Biochemist: How does a binder grip a surface where acidic and basic side chains lie among small nonpolar patches? Any polar group it buries needs a partner to replace the water it loses. That is the problem for a nanobody against this PilZ domain-containing protein from Bacillaceae.

The target sequence: MYYKRNESYRFVFHQPVAGKLTRSETYSKVTTDVEVLDVSNQGAKLFCPNTVNLKKHTNIFLSFRLNTALFQAAGVIVWIKKYPRSCELGVHLNTDEEYKESMTRELKQIAKKATKNK

The starting nanobody, numbered sequentially rather than by an antibody scheme: QVQLQESGGGLVQAGGSLRLSCAVSGITFSDISMYWYRQAPGKQRELVAIIYKDGYTRYADSAKGRFTISRDNTKNTVYLQMDNLKPEDTAVYYCNAWLDIDEYWGQGTQVTVSS

Here is the predicted structure of the unmutated complex.
């Protein structure tokens, strides 16, 4: 019997992955530095190294690179964990099959490099 | 308008040190985070170090304990101090910055580490 799992595979990065999180405010777009801590098929966990006033359910646009490939997706903040000088964010991303296929290809390359460097 | 210019690369023997510089113009330097990347021949470009606008730093594992990123906001310059250099550190080193969603790259500086 198959049940739909509520969780996707997470790939946890052990090297910094730089990214940008963009959101709309009234008449402007605001972009914040982030690091991508992990990714799944339709989500990501982000680290924000600066204190910012972000809210759960905010619509966002995430950009980041894996190897030389640029990944971009619209999404929404689903949770925030605040620290004195930083925060962590969980985001749900609107991804298609091309995004997922490219992600799988790039993550395999990253996993191979980690294995060979041991 | 925005310009990033790397310098300080060269040929050095293994175990040696180099300090790379990246001069930044056309942008309010204190408002941006700065990044160092490198690309070895036949390999993909990889992140080496980050210094955020508030001074917080991050390093790739290959750089930890050997490389130090720093910034001087009075000179609009970011530095990468590289100590105990190894042949595998041979690469073109690029500084990188973002202004909002626009990404800017320097033209790179070659670092060659001989055995």
């Amino acid at each position: 019997m198959y049940y739909k799992r509520n969780e996707s595979y997470r790939f946890v990065f052990h090297q910094p992955v730089a990214g940008k999180l963009t959101r709309s405010e009234t008449y402007s777009k605001v972009t914040t530095d982030v690091e991508v801590l992990d990714v799944s098929n339709q989500g990501a966990k982000l680290f924000c190294p600066n204190t910012v006033n972000l809210k759960k359910h905010t619509n966002i646009f995430l950009s980041f690179r894996l190897n030389t490939a640029l990944f971009q997706a619209a999404g929404v903040i689903v949770w925030i964990k605040k620290y004195p000088r930083s925060c962590e964010l969980g985001v749900h991303l609107n991804t298609d099959e091309e995004y997922k296929e490219s992600m799988t290809r790039e993550l395999k390359q990253i996993a191979k490099k980690a294995t060979k460097n041991k | 308008q925005v310009q990033l210019q790397e310098s300080g690369g060269g040929l050095v023997q293994a175990g040696g040190s180099l300090r790379l510089s990246c001069a930044v113009s056309g942008i309010t330097f204190s408002d941006i985070s700065m990044y160092w990347y490198r690309q070895a021949p036949g390999k993909q470009r990889e992140l080496v170090a980050i210094i955020y606008k508030d001074g917080y730093t991050r390093y790739a594992d290959s750089a930890k304990g050997r490389f130090t990123i720093s910034r001087d906001n009075t000179k609009n310059t970011v530095y990468l101090q590289m100590d105990n250099l190894k042949p595998e550190d041979t690469a073109v080193y690029y500084c990188n910055a973002w202004l909002d969603i626009d990404e800017y790259w320097g033209q790179g500086t070659q670092v060659t580490v001989s055995s």

Structural biologist: The structures and outcomes here are all computed predictions about the interface, not measurements. At the start, the nanobody's CDR1 hydrogen-bonds to target D33, its CDR2 covers target E35 and P49, and its CDR3 reaches target K20, T31 and R65. Each step mutates the best design so far.

Biochemist: Are the nanobody mutations I50R, R58K and W98Y likely to reinforce the interaction?

Structural biologist: No, they likely undermine it severely. In CDR2, I50 grazes target P16 and R58 forms a salt bridge with target E35, while W98 in CDR3 rests on target K20. The variant has no reliable placement, so I can't say which change is responsible.

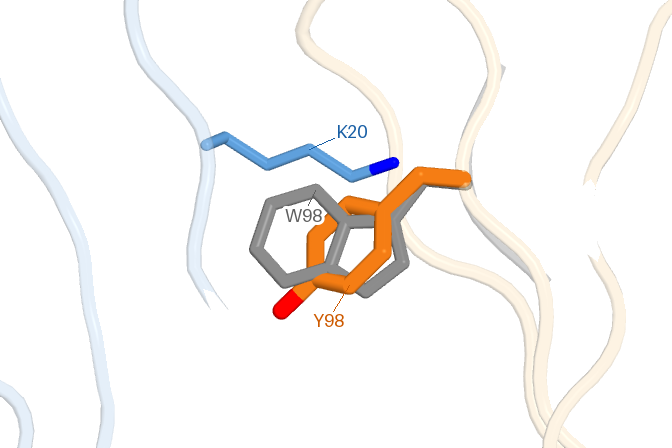
W98Y overlaid on the earlier pose near target K20, with the old side chain gray, the new one orange and the target blue. The close-ups each come from a single predicted structure, whose polar contacts are dashed; only those that persist from model to model count as bonds in the text.

Biochemist: Tell me whether Y56R, D100E and E103D affect binding.

Structural biologist: They seem to: predicted binding improves greatly. In CDR3, E100 trades a hydrogen bond to target T31 for one to target T22 and a salt bridge with target K29, plausibly through its longer reach. D103 keeps the salt bridge to target R65 and meets target L70, and framework Y37 now bonds to that same arginine. In CDR2, R56 stays against target P49 but leaves F47. The mutations share the credit, and all carry forward.

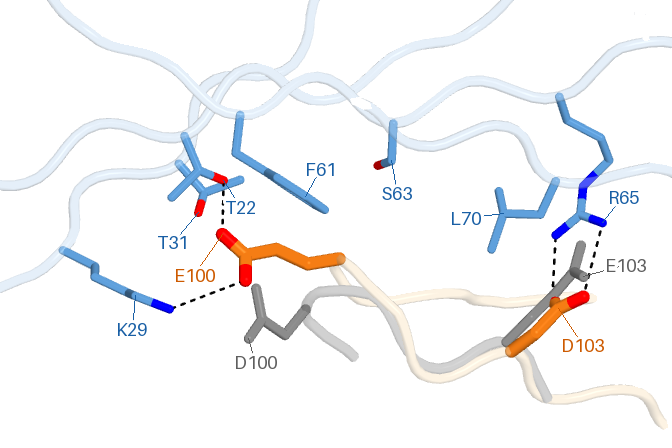
D100E and E103D in the new pose, with target T22, K29, R65 and L70.

Biochemist: Do S33H, R58M and D103V make the association less stable?

Structural biologist: Yes, much less stable in the prediction, with no convincing bound arrangement. Methionine and valine cannot form the salt bridges that R58 and D103 make with target E35 and R65. Histidine may also be too bulky where S33, in CDR1, bonds to target D33.

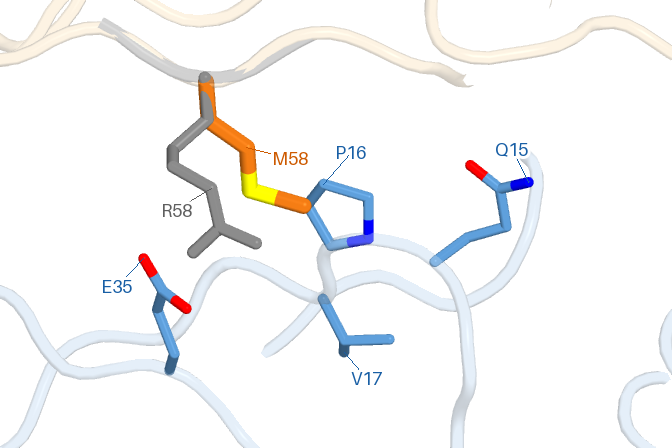
R58M overlaid on the earlier pose near target P16 and E35.

Biochemist: Is the interaction likely to be reinforced by Y52R, W98F and I101E?

Structural biologist: No, it is likely badly undermined, and the docking becomes uncertain. Y52 in CDR2 hydrogen-bonds to target E35, whereas I101 in CDR3 only brushes the target. W98 lies across target A18, G19, K20 and L70 and bonds to target S63. Phenylalanine offers a smaller ring without the indole NH, which may contribute.

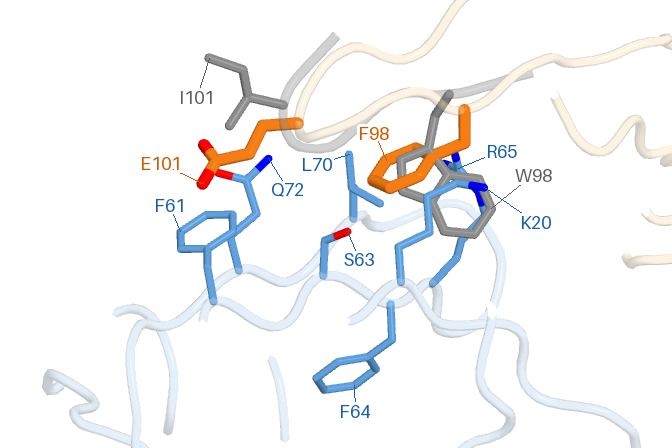
W98F and I101E overlaid on the earlier pose near target K20, S63, L70 and Q72.

Biochemist: Do S33N, E100Q and I101P affect how the nanobody binds?

Structural biologist: Apparently so: modelled binding weakens. N33 still bonds to target D33, but neutral Q100 gives up target T22 and K29 for a hydrogen bond to target S63, which W98 no longer bonds to. P101 makes no lasting contact. The lost charge pair or a stiffer CDR3 could be the cost.

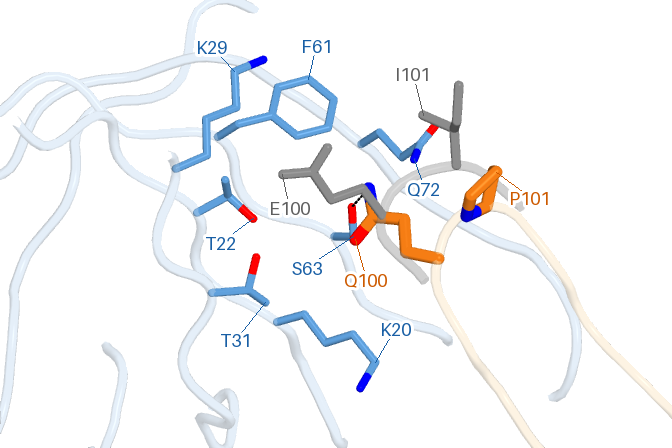
E100Q and I101P with target T22, K29, S63 and Q72.

Biochemist: Is the complex less stable with Y52L, D54L and R58Q?

Structural biologist: Yes, it is predicted to be far less stable. L52 still touches target D33 and Q58 touches target P16, but neither bonds to target E35, while L54 merely skims target N50. Framework D61 also loses some of its hold on target Q15. I suspect that depriving the target's glutamate of these CDR2 partners is expensive.

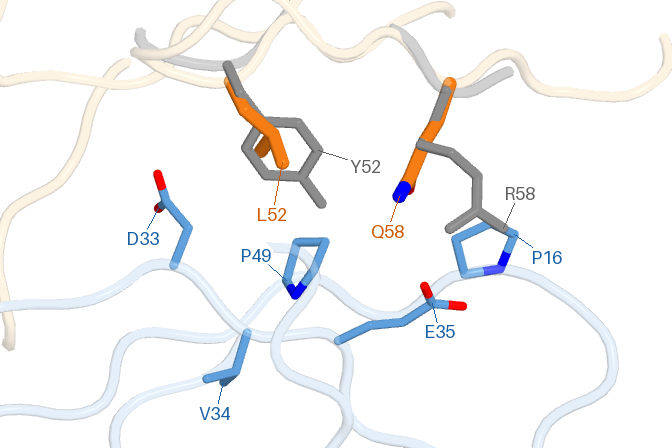
R58Q and Y52L with target P16, D33 and E35.

Biochemist: Would R58Q, E100Y and I101L strengthen the interaction?

Structural biologist: No, they likely weaken it greatly. Q58 does hydrogen-bond to target E35 here, but Y52 stops doing so. Y100 leans on target T22 and L101 on target Q72. That packing apparently cannot offset the lost polar contacts, including the salt bridges to target E35 and K29.

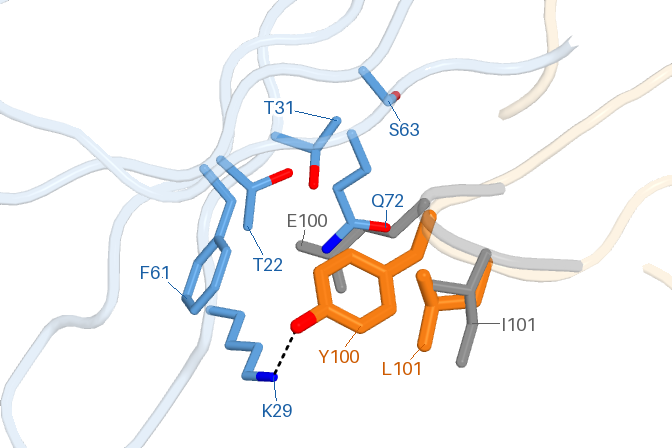
E100Y and I101L with target T22, K29 and Q72.

Biochemist: Tell me whether K53P, L99G and D103S change binding.

Structural biologist: They seem to: computed binding drops sharply, and no clear pose emerges. Serine cannot replace the charge that D103 presents to target R65. K53 in CDR2 and L99 in CDR3 have little contact to lose, though proline and glycine could alter the shapes of those loops.

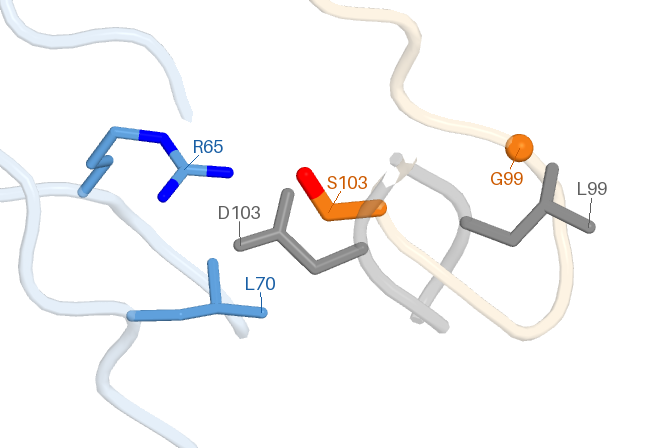
D103S and L99G overlaid on the earlier pose near target R65 and L70.

Biochemist: Do S33K, K53N and E100N destabilize the association?

Structural biologist: Yes, markedly, according to the prediction, which cannot place this variant with confidence. Asparagine lacks the charge that pairs E100 with target K29. Lysine might seem a good match for target D33, but it may be too long for a gap that serine already spans.

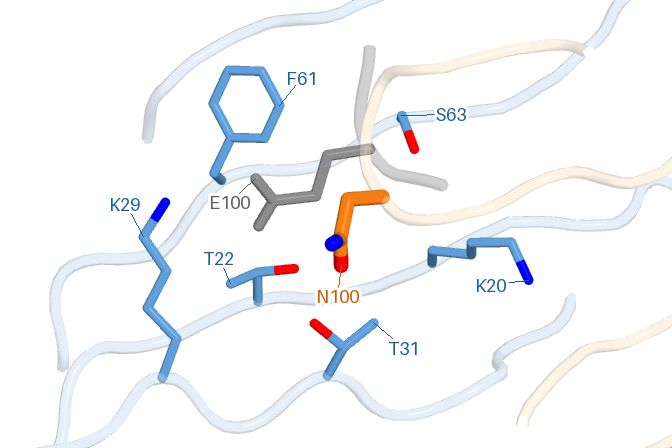
E100N overlaid on the earlier pose near target T22 and K29.

Biochemist: Are D54N, R58S and E100V likely to reinforce the interaction?

Structural biologist: Yes, it is likely reinforced. N54 and R56 now hydrogen-bond to the backbone of target P49. S58 replaces the salt bridge to target E35 with a hydrogen bond, and Y52 settles against target E35 and P49. V100 leaves target T22 and K29 to lie against target K20 and T31, whose carbon atoms offer nonpolar surface.

So the salt bridges from nanobody positions 58 and 100 are dispensable in this combination, as is W98's bond to target S63. A closer fit may compensate, though no mutation is isolated. This becomes the best design so far.

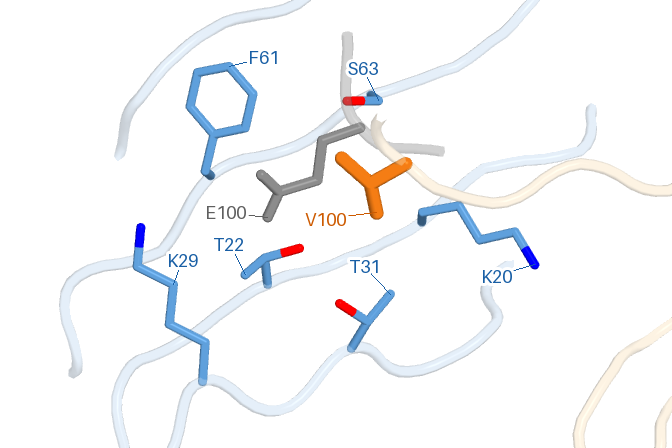
E100V with target K20, T22, K29 and T31.

Biochemist: Do Y52W, N54S and D103E have any effect on binding?

Structural biologist: They appear to: predicted binding is much weaker, with no dependable pose. Tryptophan lacks the hydroxyl of Y52, which bonds to target E35, and serine may fall short of the backbone of target P49. Glutamate at 103 pairs with target R65 in the starting design, so it is a less obvious suspect.

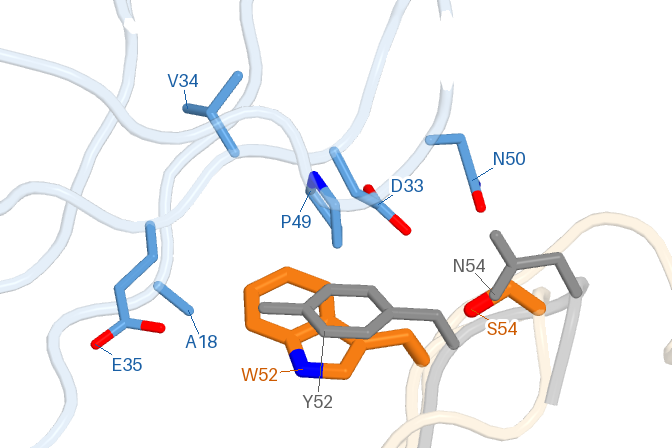
Y52W and N54S with target D33, E35 and P49.

Biochemist: Does the association become less stable with S33K, Y52M and W98D?

Structural biologist: Yes, it is expected to be far less stable, and its geometry is unresolved. W98 now covers target A18 to K20 and S63 to R65, a stretch of strand surface that a small, charged aspartate could hardly fill. The hydrogen bonds from S33 and Y52 to target D33 and E35 are also at risk.

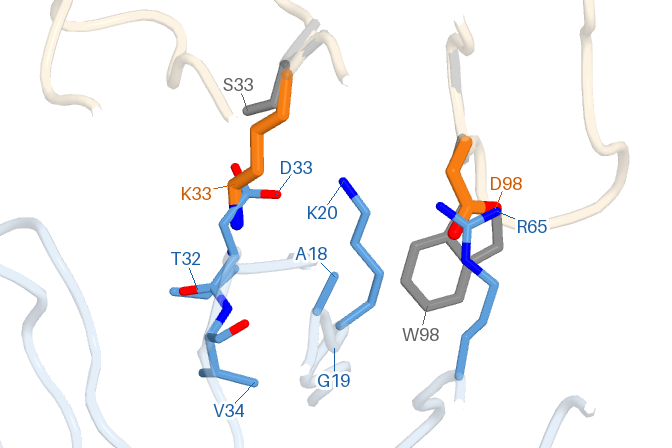
W98D and S33K overlaid on the earlier pose near target A18, K20, D33 and R65.

Biochemist: Might Y52E, R56Y and S58R reinforce the interaction?

Structural biologist: No, they likely undermine it heavily. R58 regains its salt bridge with target E35, and Y56 removes a positive charge near target R85. But E52 puts a carboxylate beside target D33, and the hydrogen bonds to the backbone of target P49 disappear. That repulsion and those losses plausibly outweigh the gains.

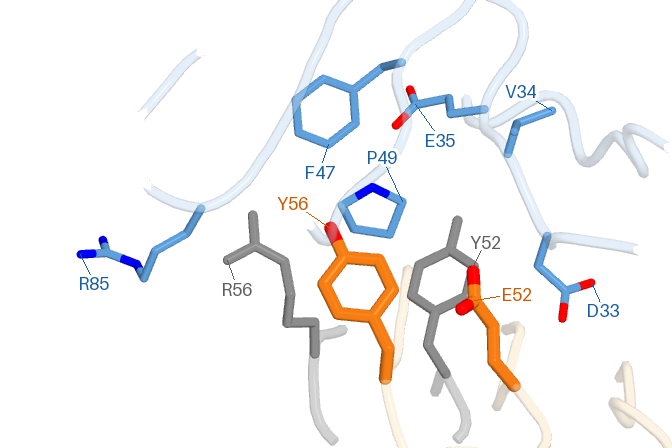
Y52E and R56Y with target D33, E35, P49 and R85.

Biochemist: Tell me whether Y52D, S58Y and N96A matter for binding.

Structural biologist: They seem to: modelled binding falls steeply, leaving no trustworthy arrangement. D52 would face the acidic target D33 and E35, and tyrosine could crowd the spot where S58 sits. In CDR3, alanine cannot make the hydrogen bond that N96 offers target R65.

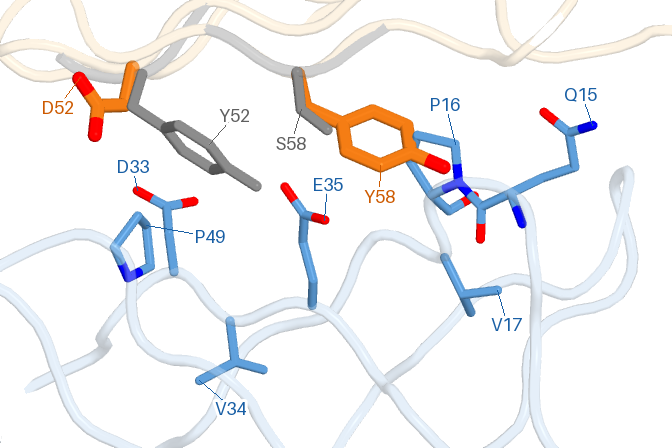
Y52D and S58Y overlaid on the earlier pose near target P16, D33 and E35.

Biochemist: Do Y52K, N96Y and W98D make the complex less stable?

Structural biologist: Yes, its predicted stability is far lower, and it has no well-defined pose. Lysine complements the target's acidic patch in charge, but sacrifices the ring of Y52. With the indole of W98 also gone and N96 replaced beside target R65, several causes are possible.

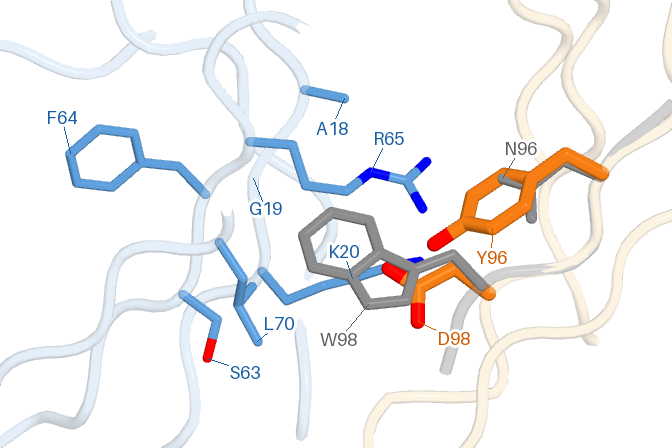
W98D and N96Y overlaid on the earlier pose near target K20, F64 and R65.

Biochemist: Is the interaction likely to gain from N54S, R56S and W98F?

Structural biologist: No, it likely suffers greatly. N54 and R56 both hold the backbone of target P49, which serines may not reach, and phenylalanine would cover less of the target's strands than W98. The variant's placement is too uncertain to confirm either idea.

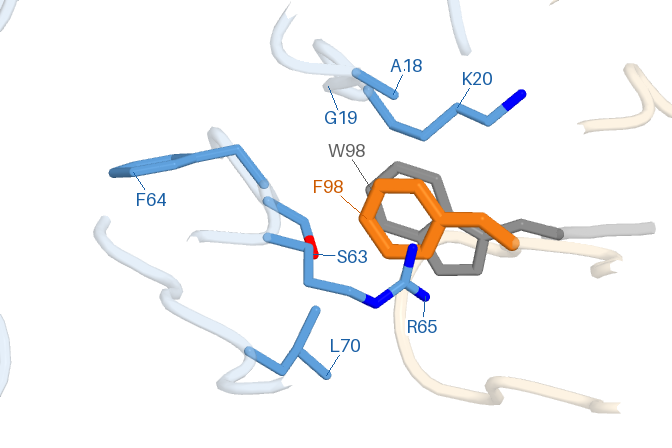
W98F with target A18, G19, K20, S63, F64 and R65.

Biochemist: Is binding affected by S58Y, Y59F and D103S?

Structural biologist: It seems so: computed binding weakens drastically, without a credible docked structure. Y59 in CDR2 hardly meets target P16, so I would look first to the added bulk beside target E35 and the missing charge opposite target R65.

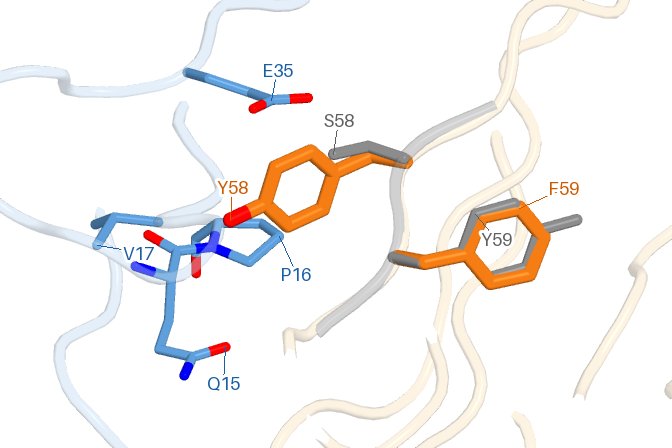
S58Y and Y59F overlaid on the earlier pose near target P16 and E35.

Biochemist: Do S33G, Y59W and V100D loosen the association?

Structural biologist: Yes, it is predicted to be much looser, and no pose stands out. Glycine removes the hydroxyl facing target D33, tryptophan enlarges a peripheral residue, and aspartate puts charge where V100 meets target K20 and T31. The starting design accommodates D100, however, so the contacts don't settle the cause.

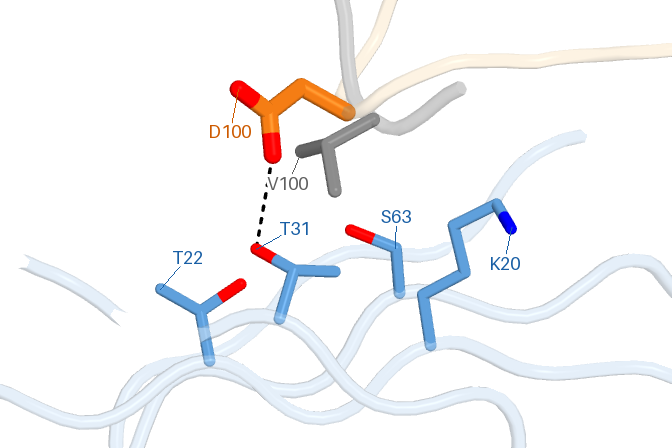
V100D with target K20, T22 and T31.

Biochemist: Which design comes out best overall?

Structural biologist: The one that adds D54N, R58S and E100V to the earlier Y56R, D100E and E103D. Its net changes are D54N, Y56R, R58S, D100V and E103D. Its interface is confidently modelled, and it is predicted to bind far better than the start.

Its sequence: QVQLQESGGGLVQAGGSLRLSCAVSGITFSDISMYWYRQAPGKQRELVAIIYKNGRTSYADSAKGRFTISRDNTKNTVYLQMDNLKPEDTAVYYCNAWLVIDDYWGQGTQVTVSS

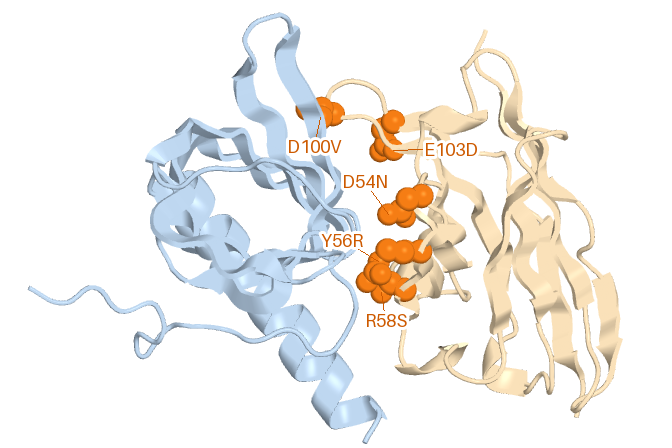
The whole final complex, with the target pale blue, the nanobody pale orange and the side chains that differ from the start as orange spheres.

Biochemist: So what does this target want from a binder?

Structural biologist: The predictions favor aromatic anchors surrounded by well-fitted polar groups. Nanobody W98 spreads over the strands around target K20 and F64, while Y52 lies against target D33 and P49 and bonds to target E35. Every variant replacing either anchor fares much worse, though always alongside other mutations.

Small hydroxyl side chains at nanobody positions 33 and 58 suit target D33 and E35, and hydrogen-bond donors at 54 and 56 suit the backbone of target P49. Aspartate at 103 pairs with target R65, supported by nanobody Y37 and N96. A compact, nonpolar valine fits at 100, and framework L47 and D61 hold target P16 and Q15.

The predictions argue against shrinking the anchors, putting an acid at 52, removing the charge at 103, or placing bulky rings at 33 and 58. They also suggest that an extra salt bridge is not worth having if it costs packing and backbone hydrogen bonds.